The target was a resolvase/invertase-type recombinase catalytic domain-containing protein from Nocardia jinanensis: MPYPYARRPSAQLRPTAIGFVRTEISGPHAPRHAEQIQRHARESGYRYLYTLRPPDDEPNPLTYVRALATALGAEVIIAFDLGQVDDRPALICDLGYRLETVCPHTVWAPSVPALVSGGAKV

The starting binder was an antibody Fv: VH: EVQLVESGPGLVQPSQSLSITCTVSGFSLTDYPVHWVRQSPGKGLEWLGVIFQDDYTAYNAAFISRLSITKDNSKSQVFFKMNSLQPNDTAVYYCDRPISFSFDKSYWGQGTLVTVSA VL: DVLMTQSPLSLPVSLGDQASISCRSSQTYDDIALEFFLEWYLQKPGQSPKLLIYKASKRDYGVPDRFSGSGSGTDFTLKISRVEAEDLGVYYCFQFFNGTFTFGGGTKLEIK

Predicted starting complex, target first:
Amino acid sequence: MPYPYARRPSAQLRPTAIGFVRTEISGPHAPRHAEQIQRHARESGYRYLYTLRPPDDEPNPLTYVRALATALGAEVIIAFDLGQVDDRPALICDLGYRLETVCPHTVWAPSVPALVSGGAKV
Amino acid sequence: EVQLVESGPGLVQPSQSLSITCTVSGFSLTDYPVHWVRQSPGKGLEWLGVIFQDDYTAYNAAFISRLSITKDNSKSQVFFKMNSLQPNDTAVYYCDRPISFSFDKSYWGQGTLVTVSA
Amino acid sequence: DVLMTQSPLSLPVSLGDQASISCRSSQTYDDIALEFFLEWYLQKPGQSPKLLIYKASKRDYGVPDRFSGSGSGTDFTLKISRVEAEDLGVYYCFQFFNGTFTFGGGTKLEIK
């Protein structure tokens, strides 16, 4: 679907999203999972910033997604399914992020206010 | 093999606009953000801005009023435009693909010198 | 926004010396994200910058183990255990935070 111009200032009005793909879980489907995540974000009207693929040997991949979401100011984390978050959506939602999955499509609201950088700096 | 190549005008007159094209190969602009950085004799490296996969952009606050970054995914090109150049904008301008978001190798273009003279 | 303060600005050494370069973030919030996207670069004259360290402490491809990064929160250090001639140049720290990126002012490593 061609867009002649990027959405101007509406980026500040729409929620920001990052995608999350663990290659050790997605296996050969990782490129397709990433593509489906990006499509989901576009169809949902999110500003999609990045697809995070933690290294396979990263001991704390969910910490990585939180670190990136905090640094980018993202509000939504999109994964292909709950397996990508170890079947524990609370690990994302208790940090203040909305989690959405693609297949099956589910939505998990944040259980606390979003963690923001600069809490000690106003 | 991943490669980024800057192509710019070399010489720009004061108060005019600068346009630089970064042509990439070996990766898709739908998968990776591309950054712009410059290096001037007096200030070292300065980050200027980034364009993300879905064309969302972020800019250094000092440049946001006169800088625009766009791209054409089908041509594998990123476009840098900066208005109202002055002599202190003389610098080597780089496009790059940093490591920290892709968990892949970091790649930099060779840079293009832009001189702003009277 | 974030300022990254490097010290010293110039570091004269003899070959074989240990060198230590400091980088401090003006951000006071103690978040692990500050170190996840903390990087060190070396730029030699006439060359593009080269990544040395990412995630505050991890060495990039081909970077010798005499380079080490450490730190957390707002304070980070790059150490070179034995300076060699190919290590001379300008070192920059670099941090991503709150949607934008900031280089430190640079530290020139040069022969006494």

The site combined a target loop around Arg47, Leu49 and Tyr50, met by the heavy chain, with a helix running through Tyr64, Leu68 and Leu72, met largely by the light chain. Numbering is sequential along each chain. Nothing was measured in a lab; all structures and outcomes were computed.

## Variant 1: heavy 101, light 55

Heavy F101H changed a CDR-H3 ring lying against target Tyr50, Leu68 and Leu72, while light K55E reversed a charge paired with target Glu58. Predicted affinity decreased sharply, and the complex could not be modelled reliably. Polarity among the leucines or repulsion from Glu58 could have been responsible.

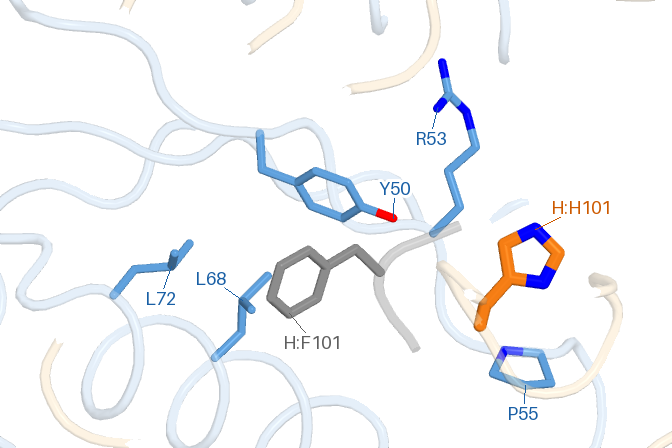
Heavy F101H (new side chain orange, old gray) is overlaid on the earlier pose near target Tyr50, Leu68 and Leu72 (blue). These views use one predicted model apiece and draw its polar contacts as dashes; the text goes by what most predictions agree on, which may be fewer bonds.

## Variant 2: light 32 and 55

Light I32M replaced a residue grazing target Thr63 and Arg66, and light K55H again altered Glu58's partner. Predicted binding was reduced. The pose shifted, Met32 stayed peripheral, and His55 kept lysine's contact with target Tyr64 but lost the salt bridge, the likelier cost.

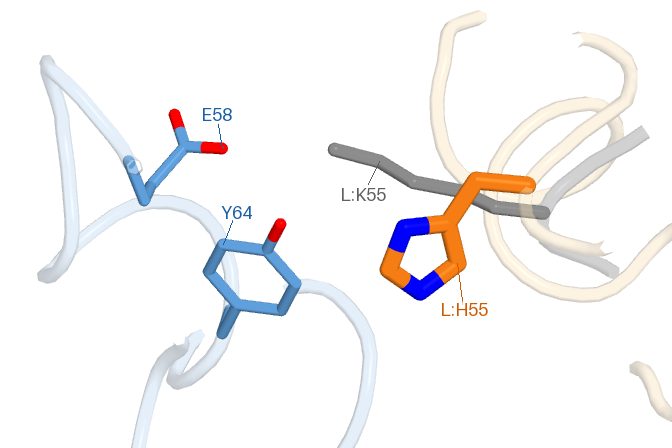
Light K55H is shown with target Glu58 and Tyr64.

## Variant 3: heavy 56 and 102, light 96

Heavy Y56D removed a ring resting on target Arg47 and Leu49. It came with heavy S102D, whose serine backbone hydrogen-bonded to target Tyr50, and light F96L, beside target Ala71 and Leu72. Predicted affinity increased greatly, making this the current lead.

In a shifted pose, Asp56 formed salt bridges with target Arg7 and Arg47, and heavy Gln53 gained a backbone bond to Leu49. Asp102 only brushed Tyr50, and Leu96 kept its predecessor's partners. Charge pairing seemed the best explanation, though no mutation was isolated.

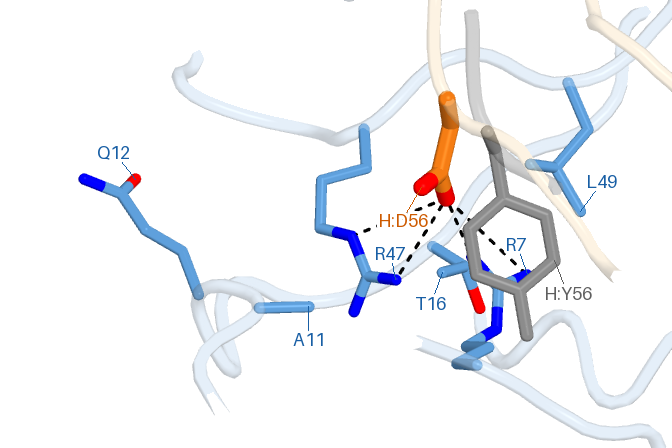
Heavy Y56D is shown with target Arg7, Arg47 and Leu49.

## Variant 4: light 37

Light F37I shortened a CDR-L1 side chain spanning target Tyr64, Ala67, Leu68 and Ala71. This was predicted to be damaging. Ile37 reached only Leu68 and Ala71, suggesting that the helix face needed the ring's breadth as well as its hydrophobicity.

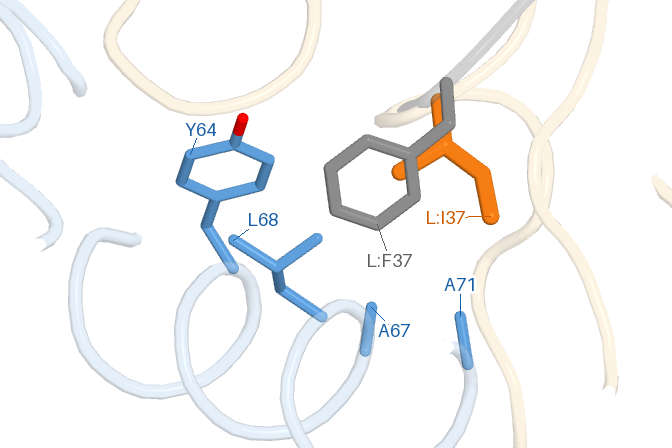
Light F37I is shown with target Tyr64, Ala67, Leu68 and Ala71.

## Variant 5: heavy 101, light 37 and 96

Heavy F101L, light F37G and light L96D together altered the residues covering target Tyr50, Leu68, Ala71 and Leu72. Predicted binding was severely reduced, and no dependable pose emerged. Removing both rings while placing a charge beside Leu72 probably dismantled the hydrophobic core.

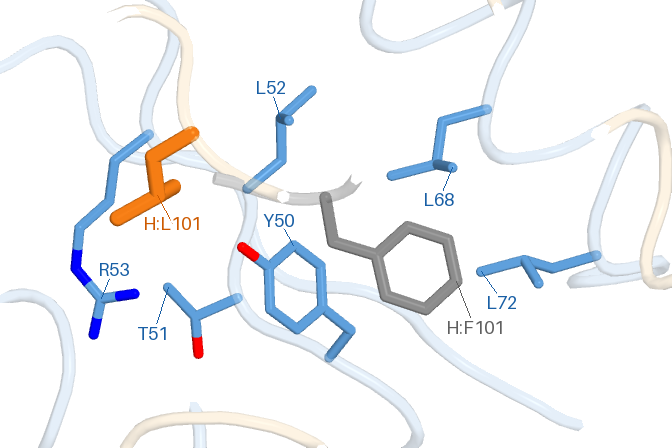
Heavy F101L is overlaid on the earlier pose near target Tyr50, Leu68 and Leu72.

## Variant 6: light 29 and 37

Light Y29D replaced a ring touching target Val116, and light F37R replaced the one across the helix. Predicted affinity decreased steeply. Asp29 merely skimmed target Met1, and Arg37 retained only Ala71. Both hydrophobic contacts suffered, and arginine probably suited the nonpolar helix face poorly.

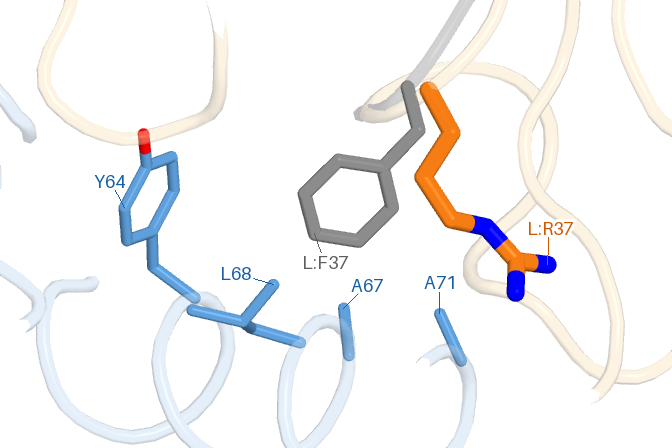
Light F37R is shown with target Tyr64, Ala67, Leu68 and Ala71.

## Variant 7: light 101

Light F101L changed a CDR-L3 residue in marginal contact with target Leu72. Predicted binding was reduced. Leu101 made no persistent target contact, but so small a loss hardly explained the result; the ring may have supported neighbouring loops.

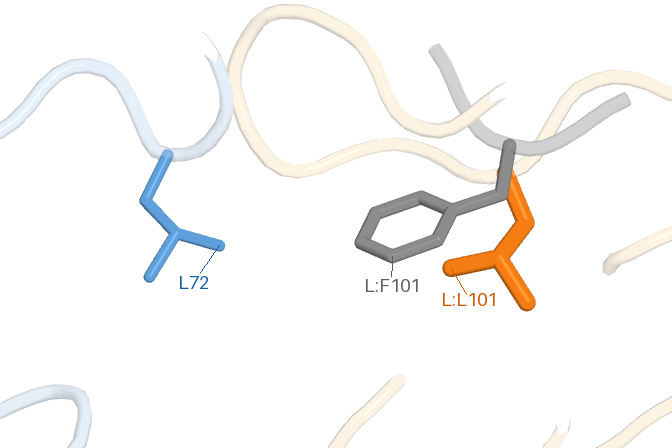
Light F101L is shown with target Leu72.

## Variant 8: light 29 and 55

Light Y29W enlarged the ring at target Val116, while light K55S removed the charge facing target Glu58. The pair was predicted to be damaging. Trp29 met target Pro4 and Ala120 in a shifted pose, Ser55 lost steady contact, and heavy Asp56 lost its salt bridge to target Arg7. The new packing apparently could not repay the lost charge pairs.

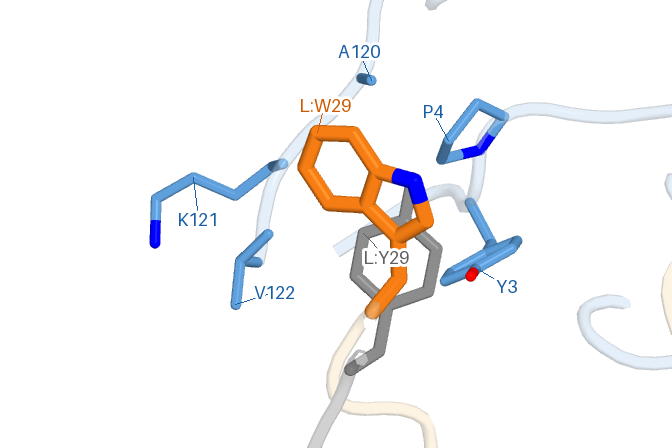
Light Y29W is shown near target Pro4 and Ala120, with the old binder overlaid on the new pose.

## Variant 9: heavy 101 and 102

Heavy F101I replaced the ring against target Tyr50, Leu68 and Leu72, and heavy D102L replaced an aspartate at the edge of Tyr50. Predicted affinity decreased. Leu102 settled against Tyr50, but Ile101 lost Leu72 and the backbone hydrogen bond to Tyr50. The branched side chain may have filled this space less well.

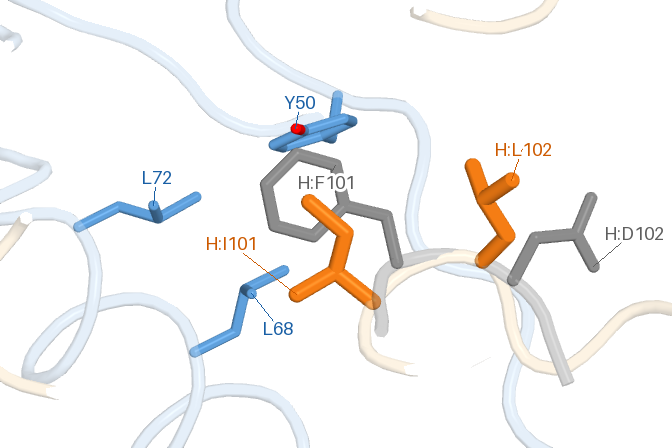
Heavy F101I and D102L are shown with target Tyr50, Leu68 and Leu72.

## Variant 10: heavy 52

Heavy F52W enlarged a CDR-H2 ring touching target Leu49 and Leu72. Predicted binding was improved, and this became the current lead. Trp52 kept both partners, plausibly covering them more fully. The pose also shifted, trading some contacts for hydrogen bonds from heavy Phe101 to target Tyr64 and from heavy Asp102 to the target Arg53 backbone.

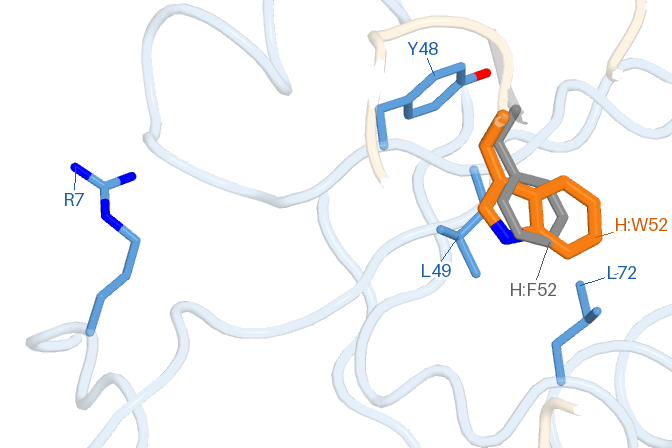
Heavy F52W is shown with target Leu49 and Leu72.

## Variant 11: heavy 53 and 54

Heavy Q53L replaced a glutamine that lay along target Leu49 and Tyr50 and hydrogen-bonded to the Thr51 backbone. Heavy D54L removed an aspartate bonded to target Gln38 and salt-bridged to Arg42. Together they were predicted to be advantageous and were carried forward.

Leu53 preserved a backbone bond to Leu49, and Leu54 nestled against Gln38, Arg42 and Tyr48. As the pose moved, heavy Asp31 paired with target Arg53 and heavy Asp56 with target Arg14. Nonpolar packing and these new salt bridges presumably outweighed the polar bonds surrendered.

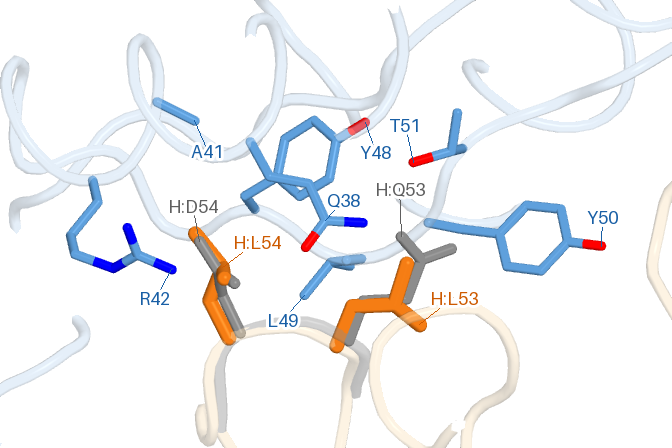
Heavy Q53L and D54L are shown with target Gln38, Arg42 and Tyr48 to Thr51, with the old binder overlaid on the new pose.

## Variant 12: heavy 102, light 36

Heavy D102S reverted an aspartate now engaging target Tyr50, Leu52, Arg53 and Tyr64, while light F36L trimmed a ring on Tyr64 and Ala67. Predicted binding was essentially unchanged, so the current lead stayed. Ser102 made only glancing contacts and Leu36 kept just Tyr64. Gains elsewhere, including a restored salt bridge from light Lys55 to target Glu58, may have compensated.

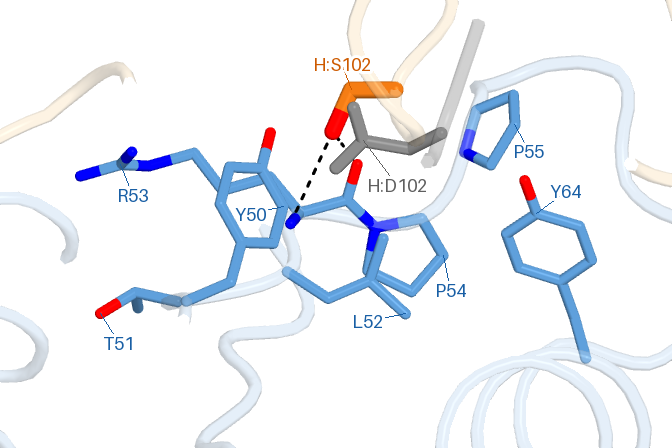
Heavy D102S is shown with target Tyr50, Leu52, Arg53 and Tyr64.

## Variant 13: heavy 56

Heavy D56L removed the carboxylate paired with target Arg14 and lying beside Arg47. Predicted affinity decreased markedly. Leu56 touched Arg47 and Leu49, much as the original tyrosine had, but the salt bridge vanished, along with heavy Thr57's backbone bond to Arg47. This single mutation argued strongly for negative charge here.

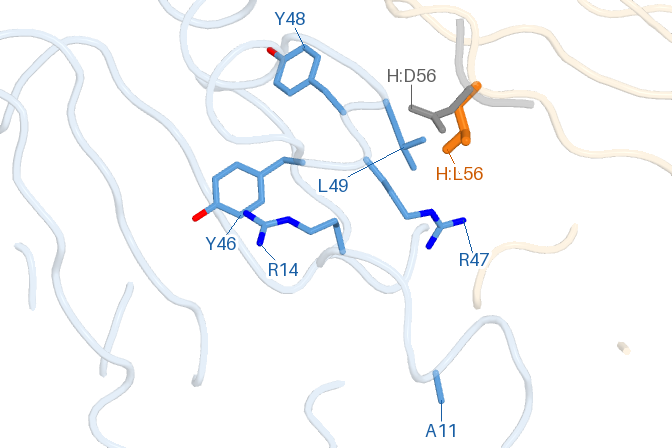
Heavy D56L is shown with target Arg14, Arg47 and Leu49.

## Variant 14: heavy 54 and 100, light 99

Heavy L54M changed the leucine against target Gln38, Arg42 and Tyr48. With it came heavy S100D, at a serine grazing target Tyr50, and light G99I, at a glycine backbone-bonded to target Ala71. Predicted binding was reduced.

Met54 added a backbone bond to Tyr48, Asp100 hydrogen-bonded to Tyr50, and Ile99 reached target Tyr5. However, the pose shifted and heavy Asp56 and Thr57 lost their bonds to target Arg14 and Arg47, which probably cost more.

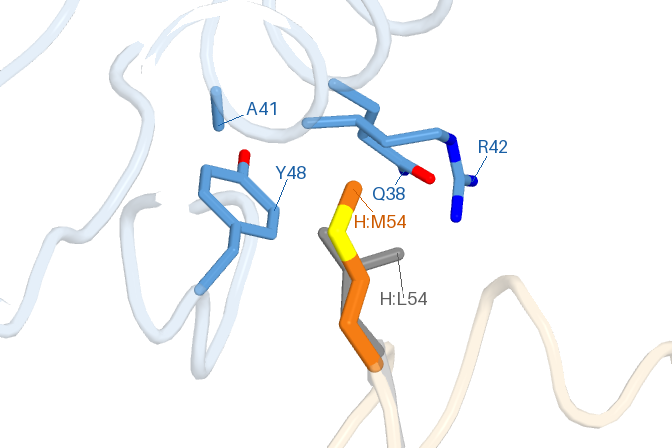
Heavy L54M is shown with target Gln38, Arg42 and Tyr48.

## The final design and its site

Variant 11 was the best overall, with a confidently modelled interface and predicted binding greatly improved over the start. It carried heavy F52W, Q53L, D54L, Y56D and S102D, plus light F96L.

Final sequence: VH: EVQLVESGPGLVQPSQSLSITCTVSGFSLTDYPVHWVRQSPGKGLEWLGVIWLLDDTAYNAAFISRLSITKDNSKSQVFFKMNSLQPNDTAVYYCDRPISFDFDKSYWGQGTLVTVSA VL: DVLMTQSPLSLPVSLGDQASISCRSSQTYDDIALEFFLEWYLQKPGQSPKLLIYKASKRDYGVPDRFSGSGSGTDFTLKISRVEAEDLGVYYCFQLFNGTFTFGGGTKLEIK

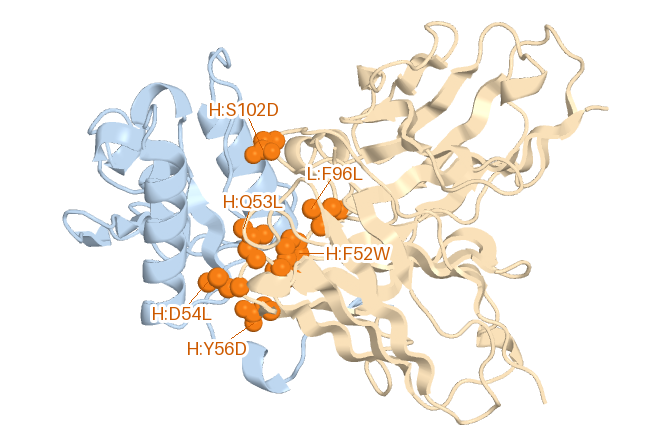
The final complex is shown with the target pale blue, the binder pale orange and the mutated side chains as orange spheres.

The predictions favored broad aromatic side chains over the target's hydrophobic patch: tryptophan at heavy 52 against Leu49 and Leu72, phenylalanine at light 37 along the helix and, on evidence from combined mutations only, phenylalanine at heavy 101 against Tyr50 and Leu68. Beside that patch, they favored aspartate at heavy 56 among the target's arginines, and leucines, tested together, at heavy 53 and 54.

Leucine sufficed at light 96, and heavy 102 and light 36 tolerated a joint change. Light Phe101 and Lys55 were best left alone, although the lysine was never mutated singly. The changes to avoid were shrinking the core rings, putting charge on the nonpolar helix face, and adding peripheral contacts at the expense of heavy Asp56's charge pairing.